# Nanobody interface with a DUF101-domain-containing protein from core chlorophytes

Target sequence: MLLAGGSNLEEAFANAGLGMYNYMTPLTEIVPSCTWDFEVEGHDEQSLLYNFLDELLFVFSTDLLVCCELEVLHLDRETWKIRACGKGENFVRGQHASGTEIKAITYSAMQITEKDNDAEVFVIVDI

Starting nanobody: DVQLVESGGGLVQPGGSLRLSCAASESSFGSYSIAWYRQGPGEQRELVAVIFSRGSTMYADSVKGRFTISRDNAKNMVYLLMSNLRPEDTAVYYCNRYQSGPWGQGTQVTVSS

This is the structural model for those sequences.
């Protein structure tokens, strides 16, 4: 469902997050007027990706925050922690177009591929 | 149905600091994301800062680096520490459950040049 890439994992994770948000609402309509700083952690590469996307989904689903810009500032491979920054605004029904609602992130068929200058992630979400 | 009461406003010189308080009457307060908003003269109400239920924070770019939102769930309090205040920060400040109404009376902050 979500396939994203970049030159490293940080970019691939960030692009997966933006892809997820864009599936739920077109990001071209989102104004980056506010800055959200957050951290997530896991215990391995897959759980880190899961928790990263889950946090993004949670704030959208619970608090209607949607980010049109997203950056993974630090991905620590020893502690499996991410420090990240998103820019966006409130999602407003009637102002912002609605796409498909995502219910959950899944581990089903999750793939993370990393080479020197190329990283890719594949994630199935529950709709 | 959560009642939130703002306090701590006042008159302050540019460059000064002020701490606003948001008190809740309900013990389940810690499960909510809480935000500060402000409305200047003749302006629309705008978001200033949010503290999310899981503890992360968000700031409007106009105040990021100068304002700090925090919460004390044991006391059912949310605070907005405002530093390096500027005349354009003059407004009535409101706290509320994020993305919710109704609005309280607010607390006036005036930064005189």
């Amino acid at each position: 469902m979500l396939l994203a890439g970049g030159s490293n994992l940080e970019e691939a994770f960030a692009n997966a997050g933006l892809g997820m948000y864009n599936y739920m609402t077109p990001l071209t309509e989102i104004v980056p007027s506010c800055t959200w700083d957050f951290e997530v952690e896991g215990h391995d590469e897959q759980s880190l990706l899961y928790n990263f996307l889950d946090e993004l989904l949670f704030v959208f689903s619970t608090d209607l925050l949607v980010c049109c810009e997203l950056e993974v500032l630090h991905l620590d491979r020893e502690t499996w922690k991410i420090r990240a920054c998103g820019k966006g605004e409130n999602f407003v029904r009637g102002q912002h177009a609605s796409g498909t609602e995502i219910k959950a992130i899944t581990y089903s068929a999750m793939q993370i591929t990393e080479k020197d200058n190329d990283a890719e992630v594949f994630v199935i979400v529950d709709i | 149905d959560v009642q939130l009461v703002e306090s701590g406003g006042g008159l302050v010189q540019p460059g000064g600091s002020l701490r606003l308080s948001c008190a809740a009457s309900e013990s389940s307060f810690g499960s909510y994301s809480i935000a500060w908003y402000r409305q200047g003269p003749g302006e629309q109400r705008e978001l200033v800062a949010v503290i999310f239920s899981r503890g992360s924070t968000m700031y409007a770019d106009s105040v990021k680096g100068r304002f700090t939102i925090s919460r004390d769930n044991a006391k059912n309090m949310v605070y907005l520490l405002m530093s390096n205040l500027r005349p354009e920060d003059t407004a009535v400040y409101y706290c509320n459950r994020y993305q919710s109404g109704p609005w309280g009376q607010g607390t006036q902050v005036t930064v005189s040049s």

Numbering is sequential along each chain. All structures and binding outcomes were computed, and none was measured.

The nanobody's CDR2 paired backbone to backbone with the target strand carrying Thr35 and Asp37. Beside it, binder Phe52 lay against target Trp36, Asp63 and Leu65, and binder Arg54 reached Glu55 and Phe58 on a target helix. Binder Ser33, Tyr98 and Gln99 all met target Asp63, the last two also touching Asn90. Each mutant was built from, and compared with, the best design so far (the incumbent).

## The Asp63 and Asn90 loops

The predicted outcome of T57W with Q99Y was a large loss of binding. Binder Trp57 kept the backbone bond to target Asp37, but Tyr99 only rested against target Asn90, lacking the glutamine's hydrogen bonds to it and to the Asp63 backbone. Either bulky ring could have been responsible.

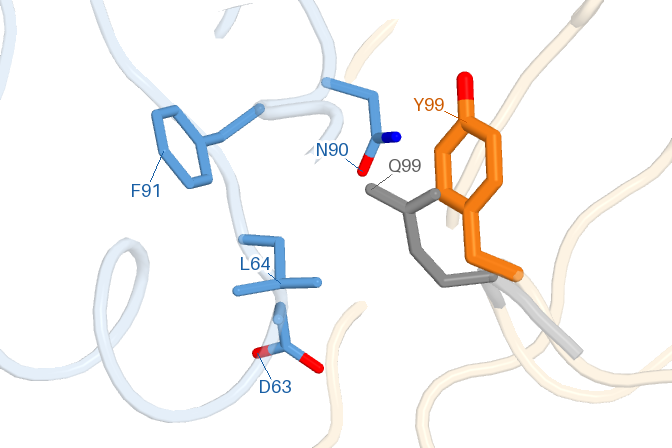
Q99Y near target Asp63 and Asn90, with the old side chain gray, the new one orange and target residues blue. Throughout, dashed lines are the polar contacts of just the one model drawn; only those that persist from model to model count as bonds in the text.

Here S31D with Q99N kept predicted binding about steady. Binder position 31 had no consistent contact before or after. The shorter Asn99 still bonded to the target's Asp63 backbone, while both it and binder Tyr98 lost target Asn90, suggesting that those contacts were dispensable.

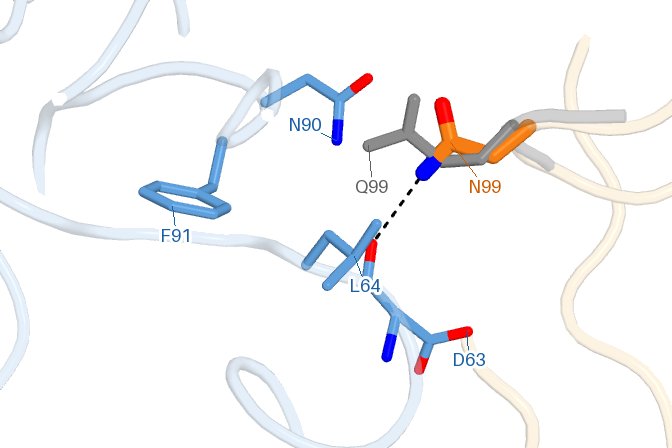
Q99N beside target Asp63, Leu64 and Asn90.

In the screen, S33P with F52L was predicted to weaken binding greatly. Binder Pro33 could not donate serine's hydrogen bond to target Asp63, and the smaller Leu52 no longer reached target Leu65. A new bond from binder Ser53 to Asp63 apparently did not compensate.

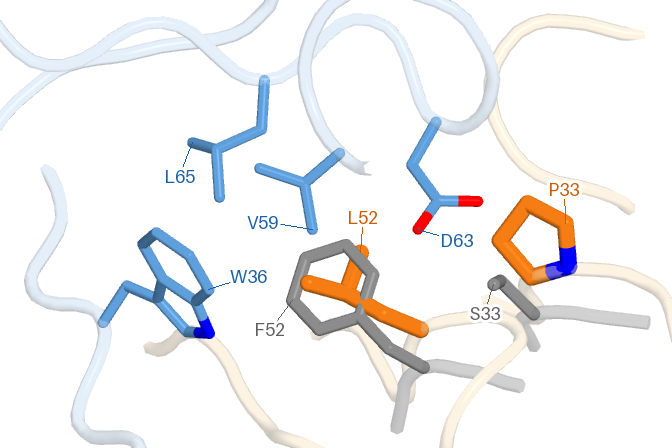
F52L and S33P with target Trp36, Asp63 and Leu65.

## CDR1 and CDR2 along the target helix

We evaluated S33R with R54K, and this binder was expected to bind far more weakly than the incumbent. No reliable complex emerged. The edits replaced the binder's small hydrogen-bond partner for target Asp63 and the arginine bridging to Glu55, so added or conserved positive charge was apparently not enough.

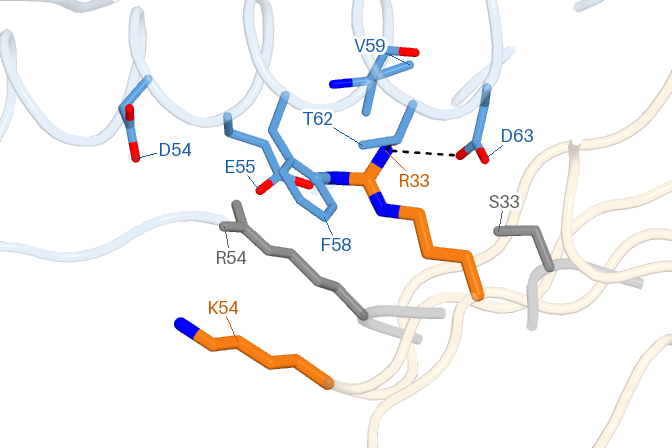
S33R and R54K with target Glu55, Phe58 and Asp63.

For the S33D, S56G mutant, predicted affinity was much lower, and its placement was uncertain. An aspartate at binder position 33 might repel target Asp63, while glycine removed the side chain that had sat against target Trp36 and Phe38.

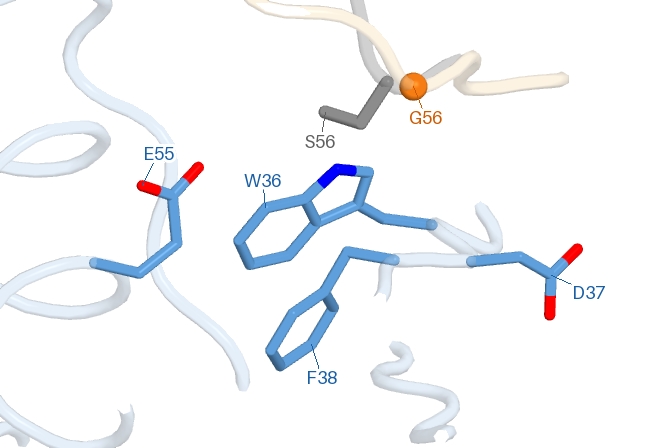
S56G near target Trp36 and Phe38.

The modelled outcome of S33D with S53L was a large loss, again without a dependable complex. Binder Ser53 had only grazed target Phe58. Suspicion fell on the acid shared with the previous mutant, although it was never tested alone.

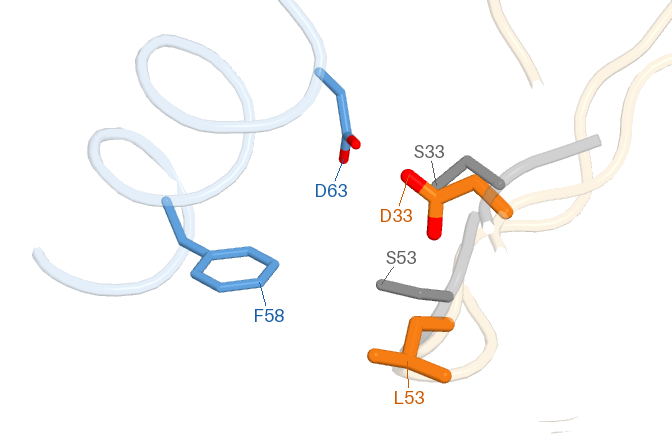
S33D and S53L with target Phe58 and Asp63.

## CDR3 and the Trp36–Leu65 patch

Here S31L with Q99R lowered predicted binding. Binder Leu31 found no lasting partner. Arg99 bonded to the backbone of target Thr62 and Asp63 and lay along Leu64, but its hydrogen bond to Asn90 was gone, as was binder Tyr98's contact there. Since an earlier mutant had tolerated losing Asn90, the contacts did not explain this decline.

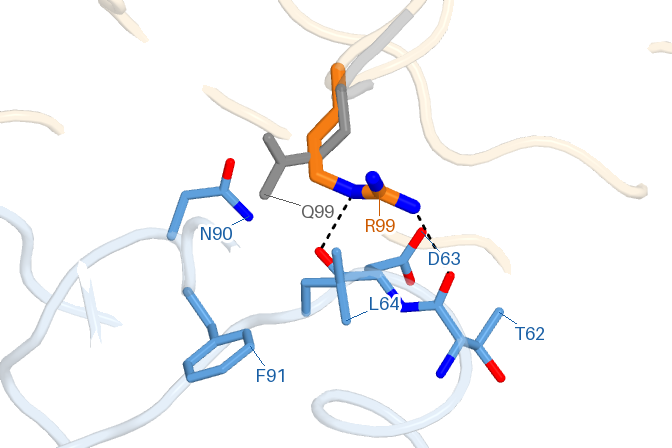
Q99R among target Thr62, Asp63, Leu64 and Asn90.

F52M with Y59F was predicted to weaken binding. Binder Met52 kept target Trp36 and Leu65 and exchanged Asp63 for Val59, while Phe59 preserved the backbone bond to target Thr35. A flexible chain may have filled this hydrophobic patch less well than a flat ring.

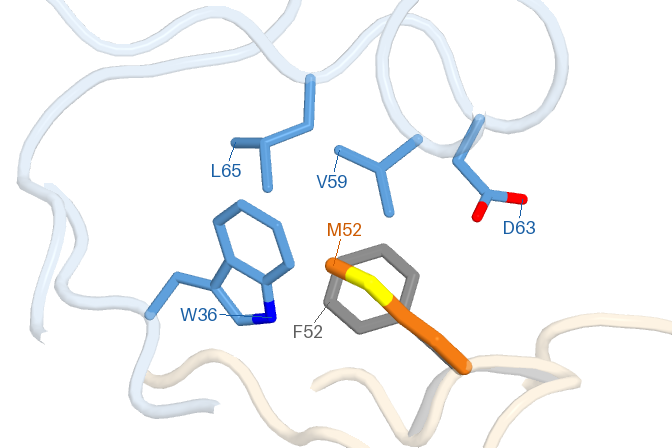
F52M with target Trp36, Val59, Asp63 and Leu65.

We evaluated F52M with Y98R, which was expected to bind more weakly than the incumbent. Binder Met52 sat as before, and Arg98 touched target Asp63 without forming a salt bridge or reaching Asn90. CDR2 also loosened: binder Ser56 lost its close fit to target Trp36 and Phe38, and Thr57 its backbone bond to Asp37.

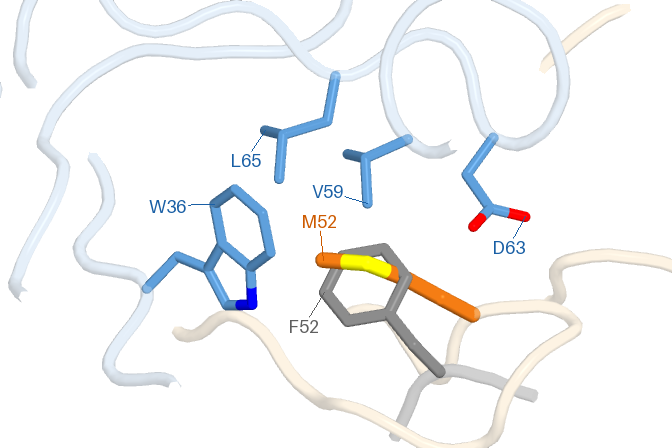
F52M against target Trp36, Val59 and Leu65.

For the F52S, M58L mutant, predicted affinity was far lower, with no trustworthy arrangement of the chains. Binder Phe52 and Met58 had both covered target Trp36 and Leu65. Removing the ring and shortening the methionine plausibly left that surface poorly filled.

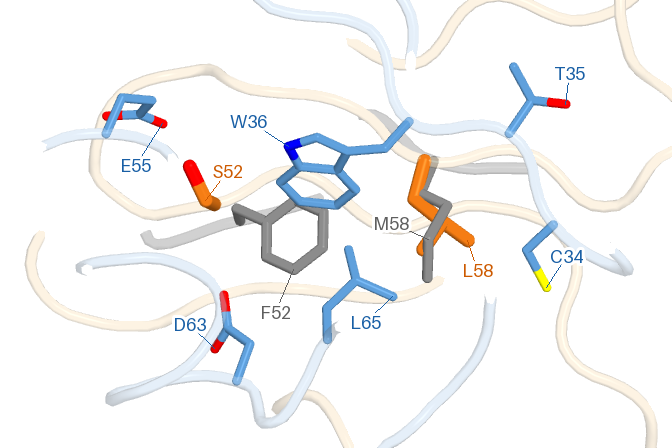
M58L and F52S with target Cys34, Thr35, Trp36 and Leu65.

The computed outcome of S33G with F52Y was a large loss, and the binder could not be placed reliably. Glycine removed the hydroxyl that had bonded to target Asp63, while tyrosine added one beside target Trp36 and Leu65, where burying it might be costly.

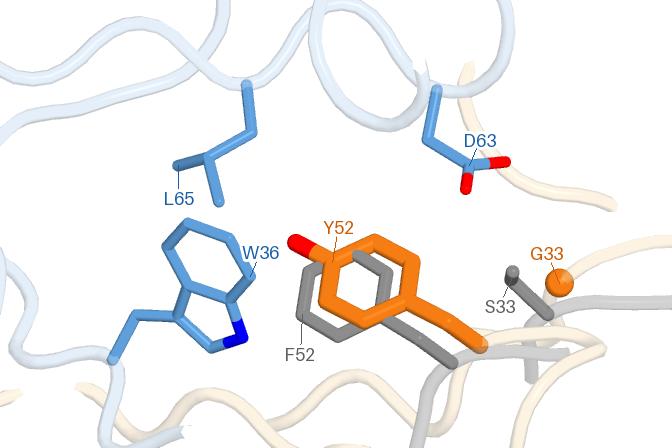
F52Y and S33G near target Trp36, Asp63 and Leu65.

Here F52L with S53R lowered predicted binding. Binder Arg53 lay against target Phe58 and formed a salt bridge with Asp63, yet Leu52 again fell short of target Leu65. The new charge pair seemingly could not make up for the missing ring.

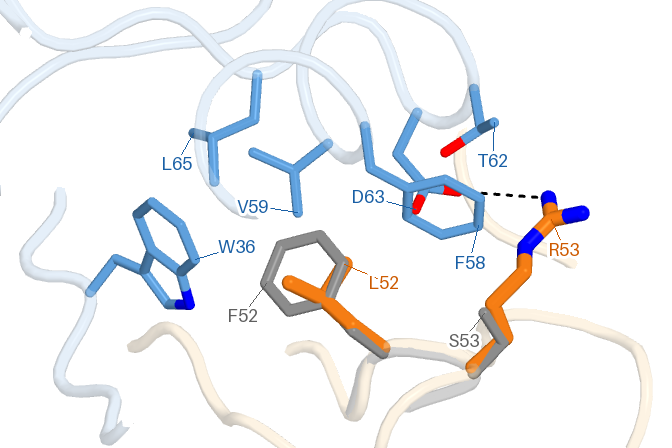
F52L and S53R with target Trp36, Phe58, Asp63 and Leu65.

## The strand edge and the Thr62–Leu64 turn

S33E with Y59H was predicted to weaken binding. Binder His59 retained the backbone bond to target Thr35, but Glu33 replaced a hydrogen bond with a negative charge close to target Asp63, making repulsion a likely cause. Binder Tyr98 also lost its close fit to target Asn90.

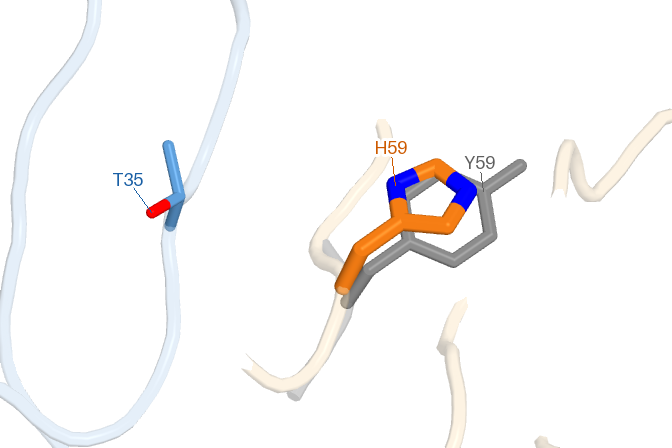
Y59H beside target Thr35.

We evaluated M58W with Y98R, and expected binding was much weaker than the incumbent's. No credible complex was found. Binder Met58 had fitted along target Cys34, Thr35, Trp36 and Leu65, where tryptophan may have been too large, though Arg98 could also have contributed.

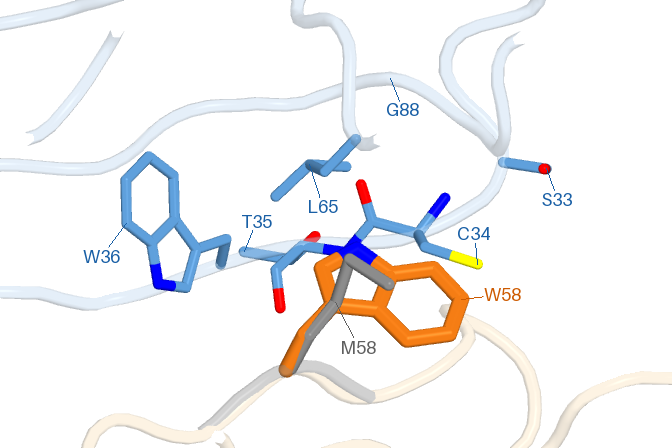
M58W overlaid on the earlier design's position, near target Cys34, Trp36 and Leu65.

For the T57L, Q99T mutant, predicted affinity was higher, and it became the incumbent. Binder Leu57 kept the backbone bond to target Asp37. Thr99 gave up target Asp63 and Asn90 to rest on Leu64, and binder Tyr98 lost its hydrogen bond to Asn90. Threonine's compact branch may have suited the nonpolar leucine, but neither edit was isolated.

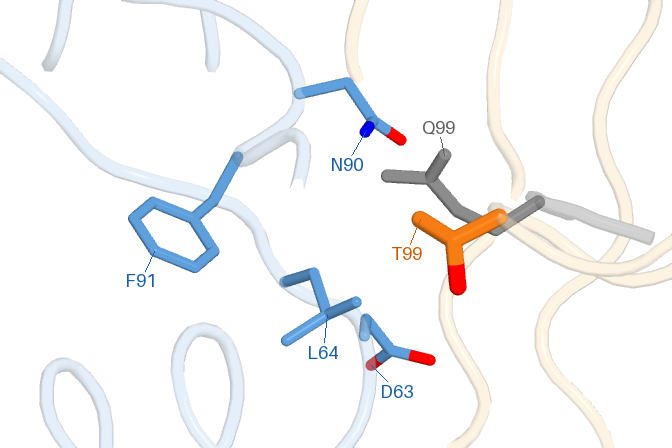
Q99T near target Asp63, Leu64 and Asn90.

The predicted outcome of S33N with Y98N was a large improvement, and both edits were carried forward. Binder Asn33 hydrogen-bonded to target Thr62 instead of Asp63, Asn98 left Asn90 and bonded to the Thr62 backbone, and both touched Leu64. The binder's Val50 gained target Leu64, its Leu47 gained Asn90, and its Phe52 exchanged Asp63 for Phe58. Together, the neutral amides seemed to allow a closer fit around this turn.

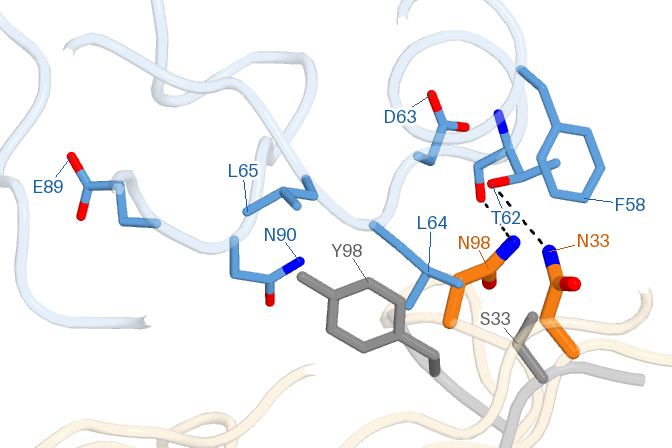
Y98N and S33N with target Thr62, Asp63 and Leu64.

Here A35P with R54I sharply lowered predicted binding and left the complex unresolved. In the incumbent, binder Arg54 formed salt bridges with target Asp54 and Glu55, which isoleucine could not do. Binder Ala35 had only brushed target Leu64, but proline might have distorted the nanobody's strand.

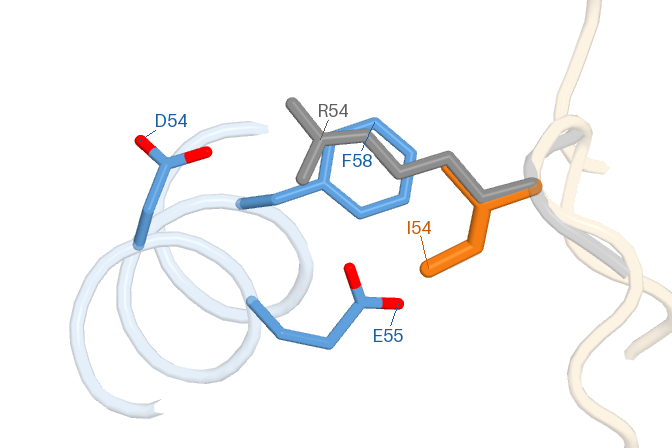
R54I overlaid on the earlier design's position, near target Asp54, Glu55 and Phe58.

## What the target wanted from a binder

The best design carried S33N, T57L, Y98N and Q99T. It had a confidently modelled interface and was predicted to bind far better than the starting nanobody.

Final sequence: DVQLVESGGGLVQPGGSLRLSCAASESSFGSYNIAWYRQGPGEQRELVAVIFSRGSLMYADSVKGRFTISRDNAKNMVYLLMSNLRPEDTAVYYCNRNTSGPWGQGTQVTVSS

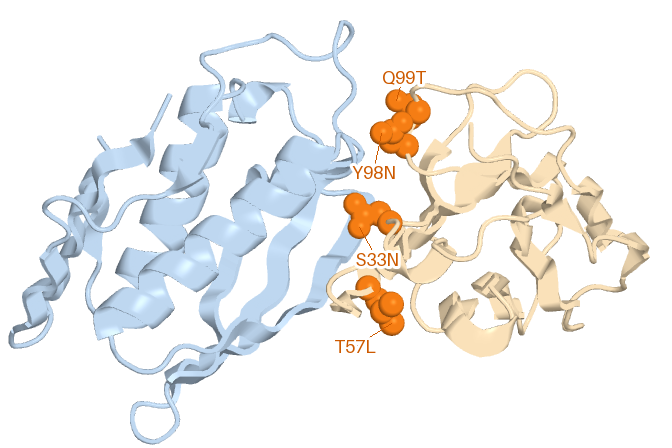
The final complex, with the target pale blue, the binder pale orange and side chains that differ from the start as orange spheres.

The predictions favored a hydrophobic center, with binder Phe52 against target Trp36, Phe58, Val59 and Leu64, and binder Met58 against Cys34, Trp36 and Leu65. Binder Ser56 supported this patch, and Arg54 met the acids of the target helix. Every mutant that changed one of these residues fared worse, always alongside a second edit.

Along the target strand, binder positions 57 and 59 paired through their backbones, while the unedited Asp61 and Lys64 formed salt bridges with target Lys87 and Asp37. Around target Thr62 and Leu64, the predictions favored compact, neutral side chains: asparagine at binder 33 and 98, and threonine at 99 together with leucine at 57. Hydrogen bonds to target Asn90 appeared expendable. The choices to avoid, judging from these paired edits, were charge, proline or glycine at binder 33, arginine at 98 or 99, and bulky rings at 57 and 99 together.